Target, Cyclin-G1 from Laurasiatheria: MTARLRDFAVKDLLSLTQFFGFNTETFSLAVNLLDRVLSKMKVQPRHLGCVGLSCFYLAVKSVEEERTVPLASDLIRISQYRFTVSDLMRMVKIVLDKVCWKVKATTAFQFLQLIIHSFKRTYHLKGGIALILKD

Starting binder, a nanobody (VHH): QVQLVESGGGLVQAGGSLRLSCAASGFTVSTAFMHWYRQAPGKEREWVAAISGTGGTTHYADSVKGRFTISRDNAKNTVYLQMNSLKPEDTAVYYCNVLVPRGRSSIEDYWGQGTQVTVSS

Here is the predicted structure of the unmutated complex.
Amino acid sequence: MTARLRDFAVKDLLSLTQFFGFNTETFSLAVNLLDRVLSKMKVQPRHLGCVGLSCFYLAVKSVEEERTVPLASDLIRISQYRFTVSDLMRMVKIVLDKVCWKVKATTAFQFLQLIIHSFKRTYHLKGGIALILKD
Amino acid sequence: QVQLVESGGGLVQAGGSLRLSCAASGFTVSTAFMHWYRQAPGKEREWVAAISGTGGTTHYADSVKGRFTISRDNAKNTVYLQMNSLKPEDTAVYYCNVLVPRGRSSIEDYWGQGTQVTVSS
């Protein structure tokens, strides 16, 4: 993959980030994912749009609030690429495989620990009555 | 409120050139995704060109690639479509389109009224 094609894709990620008003962390993560995928597989120029959008989608889901995650169909409509939502989701799985499912493993672990501590605090405050709540 | 006003259409001989303008108000073109579409008589509306937001990347349908150029002037809040080497099959009503975010996760389309381009052989 040439540096020029990679830089074109990064400009598109920036445009998408600013369009939705997402955090700079989202942009940085999307670029990081793109570069990691490009280091681990050959990507034909015609597929770069789908790869880039897949990295963006993962970054948004990892960083942004669930309620602000755009519909996959809307991302495709904005980008004017001729691939389906199914194509995009297949590419998302390929990206995850190439990054060994380590998008934000530390952050996910930190969230799980926070949830566990919330259960312990609730149990402690309720005088020993144990309720296991799944969130 | 979002408004788009196209201009610059007309009658031109095959091989000629036209520049279409899309004057925008109610939003800033520099961060918007803006598109040109066209609709020939009896045909469905087809996408022609796009200019992305801040990155400024441009994309074209295969049928116009190398002949049409989308551009923008942020100071005038206007998007252009330079059409060169025009062919009779380019005859259509040309529409400007913008996608803007609405609320947390929705997108709204806005369209201009269109400008007629007629290419005579």

The site is mostly helical. Target residues L16, F19, F20 and I78 offer a hydrophobic patch, with F8, K11, D12, L14 and S15 toward the binder's CDR2, and R67, T68, D74 and R77 toward CDR3. Target Q80, in a loop, meets binder H35, Y37 and W47. Numbering is sequential along each chain, with no antibody scheme.

All structures and binding changes here are computed predictions, not measurements.

## Mutant 1: S52→L, L99→I

Binder S52 in CDR2 grazes target D12 and S15, and L99 in CDR3 rests against I78. Introduced together, these substitutions are a predicted improvement for binding, and the mutant becomes the current lead.

L52 makes a backbone hydrogen bond to S15, while I99 reaches both R77 and I78. Branched isoleucine may fit better beside arginine's aliphatic stem, but either change could be responsible.

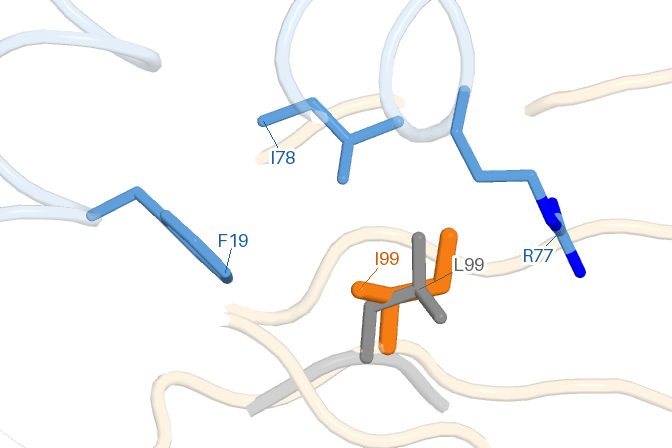
L99→I near target F19, R77 and I78, with the old side chain gray, the new one orange and target residues blue. Throughout, dashed lines are the polar contacts of just the one model drawn; a bond that most other predictions lack is treated as absent in the text.

## Mutant 2: I99→D, R104→K

Binder I99 touches target R77 and I78. R104, also in CDR3, lies against T68, near the like charge of R67. One would expect this variant to bind far more weakly than the current lead, which stays.

No reliable pose emerges, so there are no contacts to interpret. Burying a carboxylate against I78 is a plausible cost, though the lysine isn't tested separately.

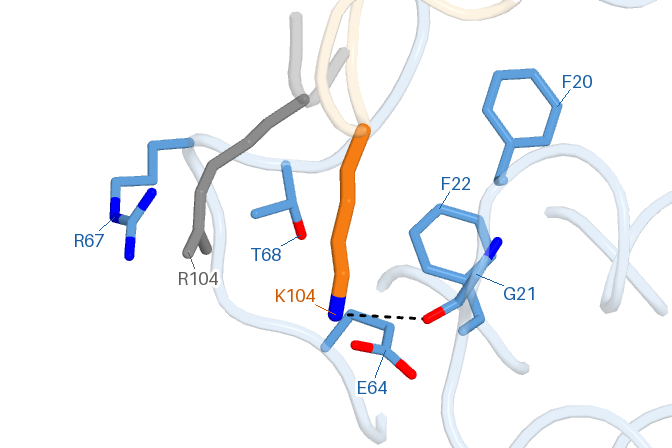
R104→K near target E64, R67 and T68.

## Mutant 3: G55→V, V100→L, D109→E

Binder G55 in CDR2 hydrogen-bonds to target S15 through its backbone. In CDR3, V100 skims F19 and D109 forms a salt bridge with R77. The predicted binding verdict is improved, and all three substitutions carry forward.

V55 settles against K11 and L14, L100 still only skims F19, and E109 keeps the bridge while adding packing against R77. The added nonpolar contact may outweigh losing the bonds from position 55 to S15 and T54 to Q18, plus T57's packing against D12.

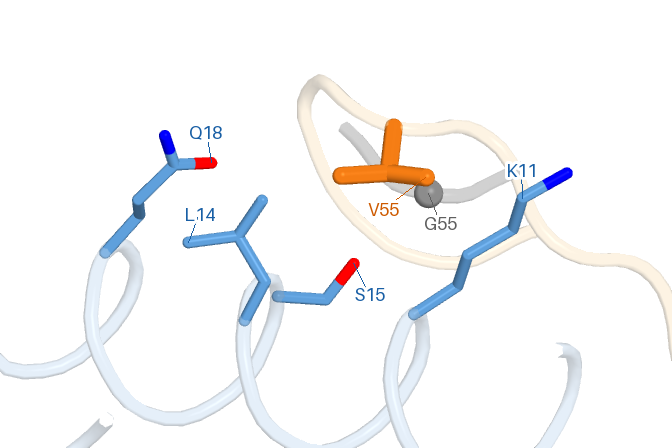
G55→V near target K11, L14, S15 and Q18.

## Mutant 4: T54→N

Binder T54 in CDR2 now only brushes target Q18. The target is predicted to associate with this variant about as readily as with the current lead, so threonine stays.

N54 brushes Q18 too. Trading small polar residues probably matters little at such a loose contact.

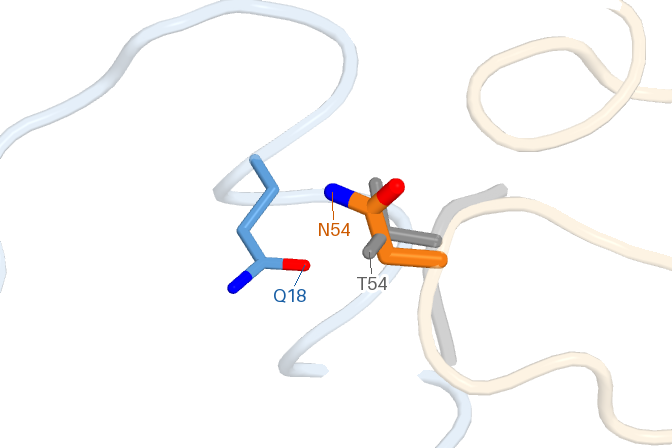
T54→N beside target Q18.

## Mutant 5: S105→G

Binder S105 in CDR3 sits against target T68. This substitution is a predicted improvement for binding, and the mutant becomes the current lead.

G105 lightly touches F20, T68, P70, L71 and D74, while binder R104 leaves T68 and sits near R67. No strong new contact explains the gain. Glycine's small size and backbone freedom may let the loop settle more comfortably.

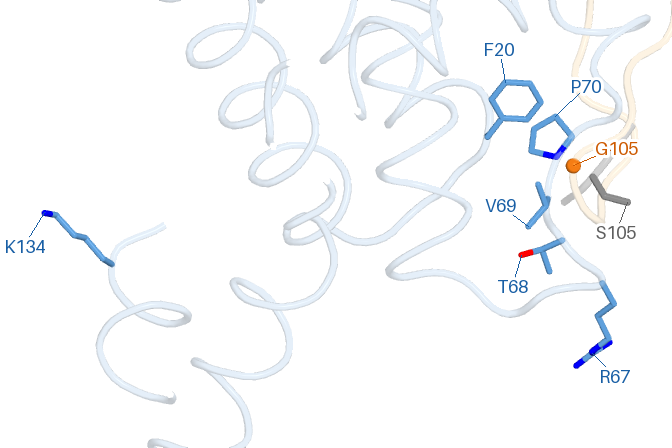
S105→G near target F20, R67, T68 and P70.

## Mutant 6: G105→S, I107→Y, E109→D

In CDR3, G105 skims the target around T68, I107 nestles among F19, F20, D74 and I78, and E109 now just grazes R77. One would expect this variant to bind more weakly, so the current lead stays.

Y107 keeps those neighbors and adds a backbone hydrogen bond to R77, D109 restores the salt bridge, and S105 makes only light contacts. The framework and CDR2 also gain hydrogen bonds, though H35 loses packing against Q80. These contacts don't explain the decline, but giving up the favorable glycine probably contributes.

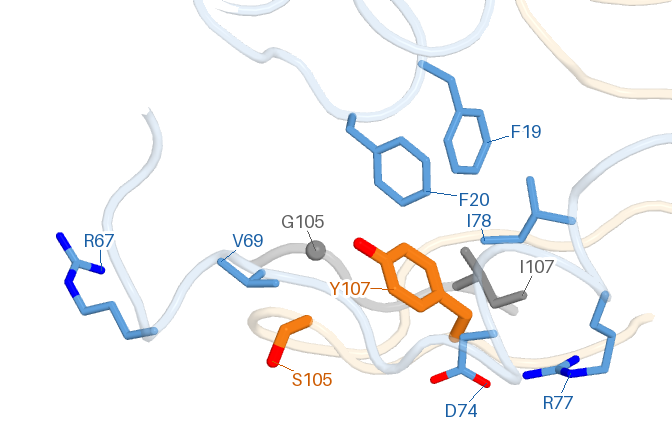
I107→Y and G105→S near target F19, F20, D74, R77 and I78.

## Mutant 7: H35→T, T58→F, G105→N

Binder H35 in CDR1 contacts and hydrogen-bonds to target Q80, T58 in CDR2 grazes F8, and G105 lies lightly by T68. The predicted verdict is worsened binding, and none is kept.

T35 preserves both Q80 interactions, F58 finds no lasting contact, and N105 leans on T68 and bonds to the R67 backbone. Losing glycine may cost more than that bond returns, but the effects can't be separated.

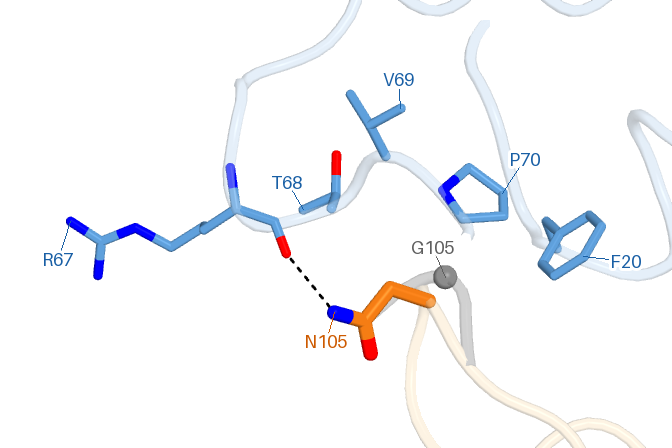
G105→N near target R67, T68 and P70.

## Mutant 8: R104→L

Binder R104 sits close to target R67, positive beside positive. The target should, by prediction, associate with this variant about as readily as with the current lead, which stays.

L104 only brushes R67 and T68. Removing the charge brings no clear benefit, suggesting that any repulsion is mild, perhaps screened by water.

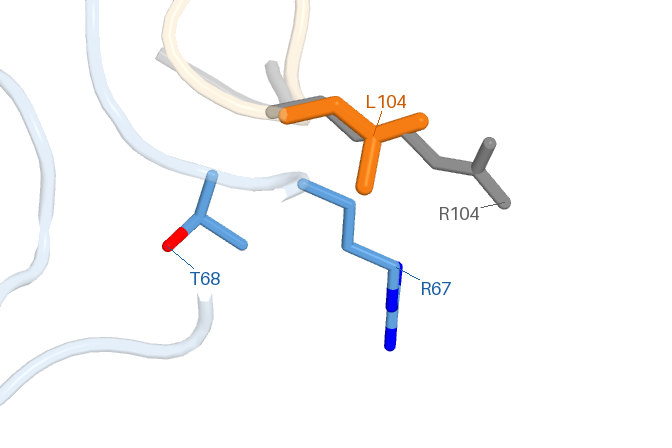
R104→L beside target R67 and T68.

## Mutant 9: G105→S, S106→T, I107→F

In CDR3, G105 and S106 both skim target F20 and D74, while I107 contacts F19, F20, D74 and I78. This combination is a large predicted setback for binding and is dropped.

S105 returns to T68, T106 has no steady partner, and F107 touches D74, R77 and I78 but loses both phenylalanines. Leaving that hydrophobic patch may compound the loss of glycine.

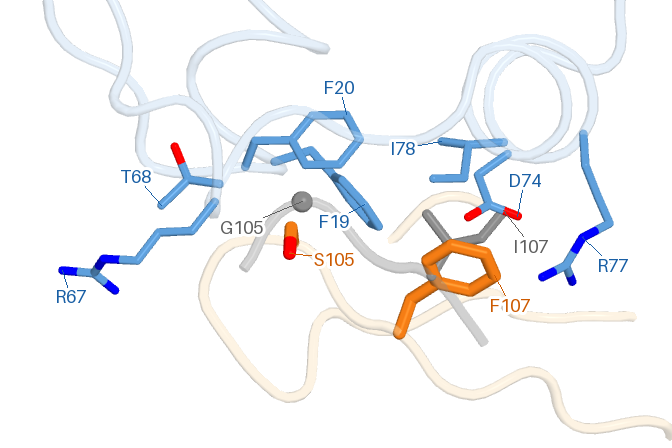
I107→F and G105→S near target F19, F20, T68, D74 and I78.

## Mutant 10: L100→N

Binder L100 makes only glancing contact with target F19. One would expect this variant to bind far more weakly than the current lead, so leucine stays.

N100 touches F19 just as lightly, leaving the drop unexplained by contacts. Leucine may support CDR3's shape through hydrophobic packing within the nanobody, which a polar amide would do poorly.

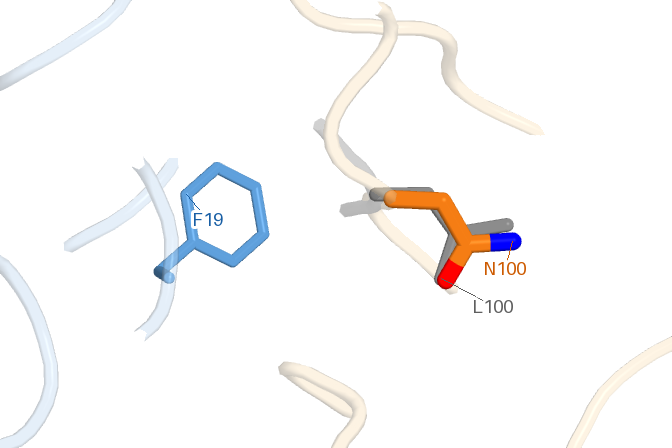
L100→N beside target F19.

## Mutant 11: V55→L, G105→T

Binder V55 lies against target K11 and L14, and G105 skims the region around T68. Predicted binding is much worsened, and the current lead stays.

L55 keeps the same partners and T105 presses on T68. Binder R104 shifts toward G21 and F22 and forms a salt bridge with E64, while L52 loses its bond to S15. Branched threonine may distort CDR3, though the larger leucine could also disturb CDR2.

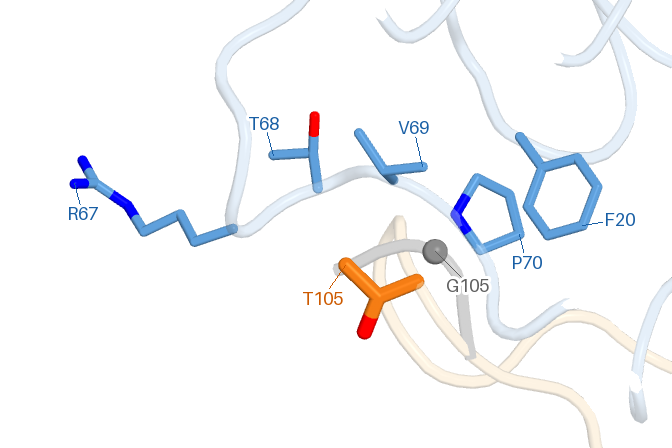
G105→T near target F20, R67, T68 and P70.

## Mutant 12: L52→I

Binder L52 hydrogen-bonds to target S15 through its backbone. The target is predicted to associate with this variant about as readily as with the current lead, so leucine stays.

I52 merely grazes S15. That bond therefore looks dispensable, at least with a similar aliphatic side chain here.

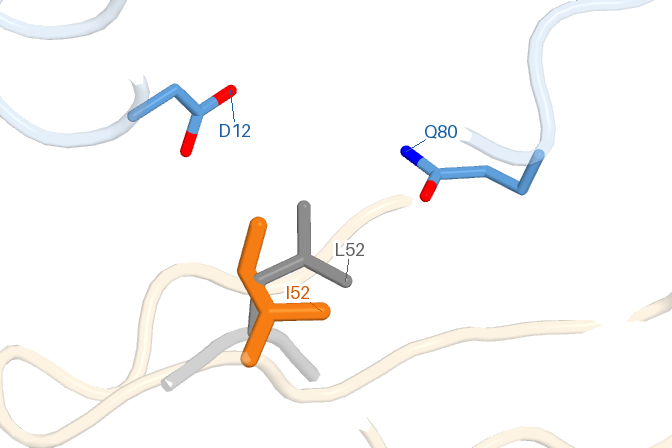
L52→I with target D12 and Q80.

## Mutant 13: T57→Y, I107→F

Binder T57 in CDR2 touches target F8 and K11 and hydrogen-bonds to D12. I107 sits against the F19 and F20 patch. Together, these substitutions are a large predicted setback, and neither is kept.

The complex cannot be modelled with confidence. Either ring might crowd a spot suited to a smaller branched residue, and F107 has now appeared in two very poor mutants.

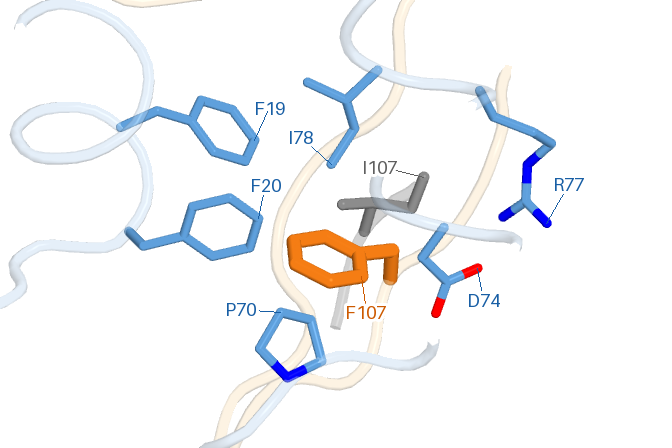
I107→F near target F19, F20, D74 and I78.

## Mutant 14: P101→L

Binder P101 in CDR3 rests on target F19. One would expect this variant to bind far more weakly, so proline stays.

L101 reaches both F19 and F20, but I107 loses F20 and T57 loses F8. Proline probably holds the loop in shape, and a larger, more flexible residue may displace its neighbors.

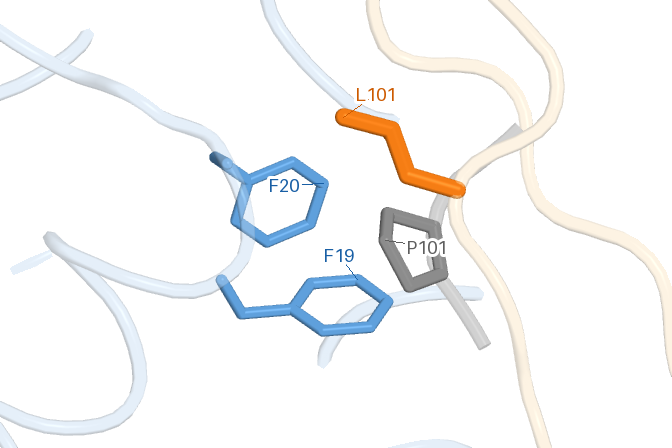
P101→L beside target F19 and F20.

## Mutant 15: L52→Y, V55→G, I99→L

Binder L52 bonds to target S15, V55 covers K11 and L14, and I99 contacts R77 and I78. The predicted verdict is worsened binding, leaving the current lead in place.

Y52 lies against D12 and S15 and hydrogen-bonds to D12. However, G55 has no stable contact and L99 retains only I78. The lost packing plausibly outweighs tyrosine's additions.

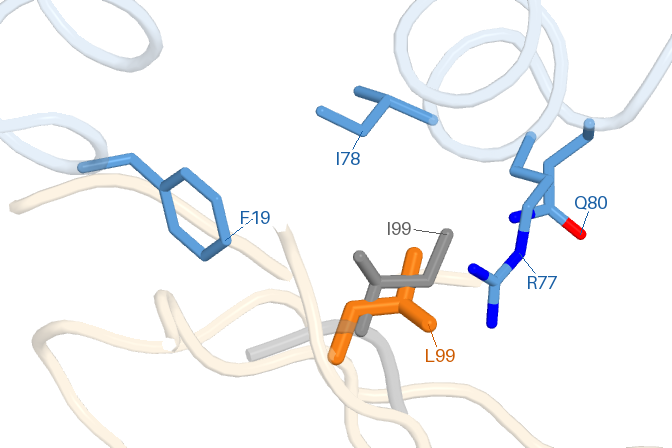
I99→L near target F19, R77 and I78.

## Mutant 16: G53→V

Binder G53 in CDR2 just touches target S15. The target is predicted to associate with this variant less readily than with the current lead, so glycine stays.

V53 gains F19 contact and a backbone bond to S15. L52 trades its own S15 bond for packing against D12 and S15, and V55 comes off K11 and L14. The added bulk seems to shift CDR2 out of a better position.

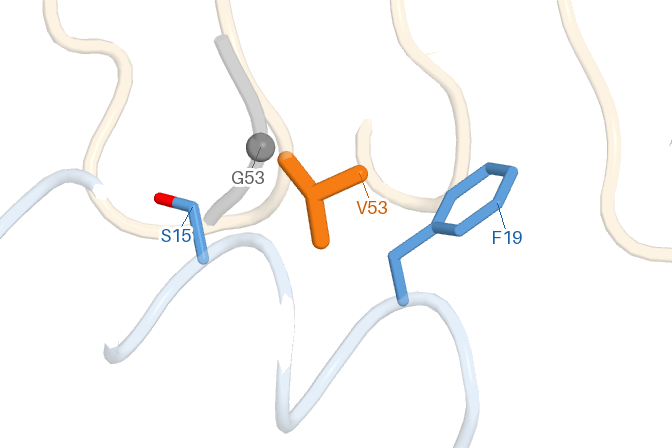
G53→V beside target S15 and F19.

## Mutant 17: T57→I, P101→Y

Binder T57 contacts target F8 and K11 and bonds to D12, while P101 rests on F19. This pair is a predicted setback for binding and is dropped.

I57 keeps F8 and K11 but has no hydroxyl to offer D12. Y101 reaches F19 and F20, as leucine did. Losing the hydrogen bond, proline's rigidity or both could explain the result.

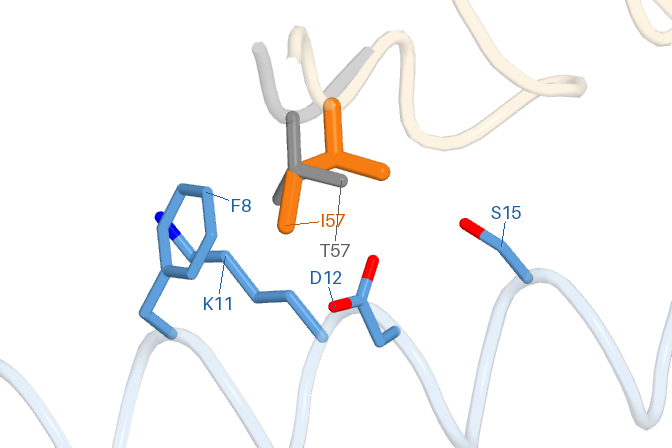
T57→I near target F8, K11 and D12.

## The overall best

Mutant 5 is the best design, carrying S52→L, G55→V, L99→I, V100→L, S105→G and D109→E. It has a confidently modelled interface and is predicted to bind far better than the starting nanobody.

Final sequence: QVQLVESGGGLVQAGGSLRLSCAASGFTVSTAFMHWYRQAPGKEREWVAAILGTVGTTHYADSVKGRFTISRDNAKNTVYLQMNSLKPEDTAVYYCNVILPRGRGSIEEYWGQGTQVTVSS

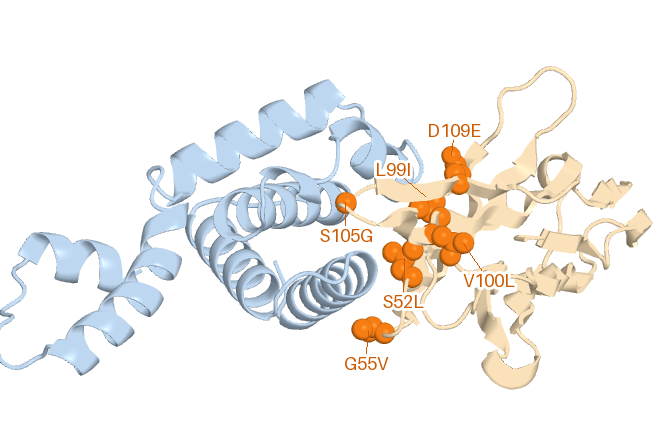
The whole final complex, with the target pale blue, the binder pale orange and side chains that differ from the start as orange spheres.

## What this target wants

The predictions favor hydrophobic coverage of target L16, F19, F20 and I78 by binder F33, I99, P101 and I107. Binder L100 matters despite its slight contact. In CDR2, they favor an aliphatic residue at 52, valine at 55 against target K11 and L14, and threonine at 57 to bond with D12. Binder H59 also engages F8 and D12, while H35, Y37 and W47 surround Q80. The preferences at 55, 57, 99 and 107 rest on combined substitutions and are less certain.

Loop shape appears as important as direct contact, with glycine favored at binder positions 53 and 105 and proline at 101. Positions 54 and 104 tolerate the alternatives tested singly. The predictions argue against asparagine at 100 and, more tentatively, aspartate at 99 or aromatic rings at 57 and 107. Extra hydrogen bonds or salt bridges are not enough to make a mutant better here, especially when they come at the expense of existing packing.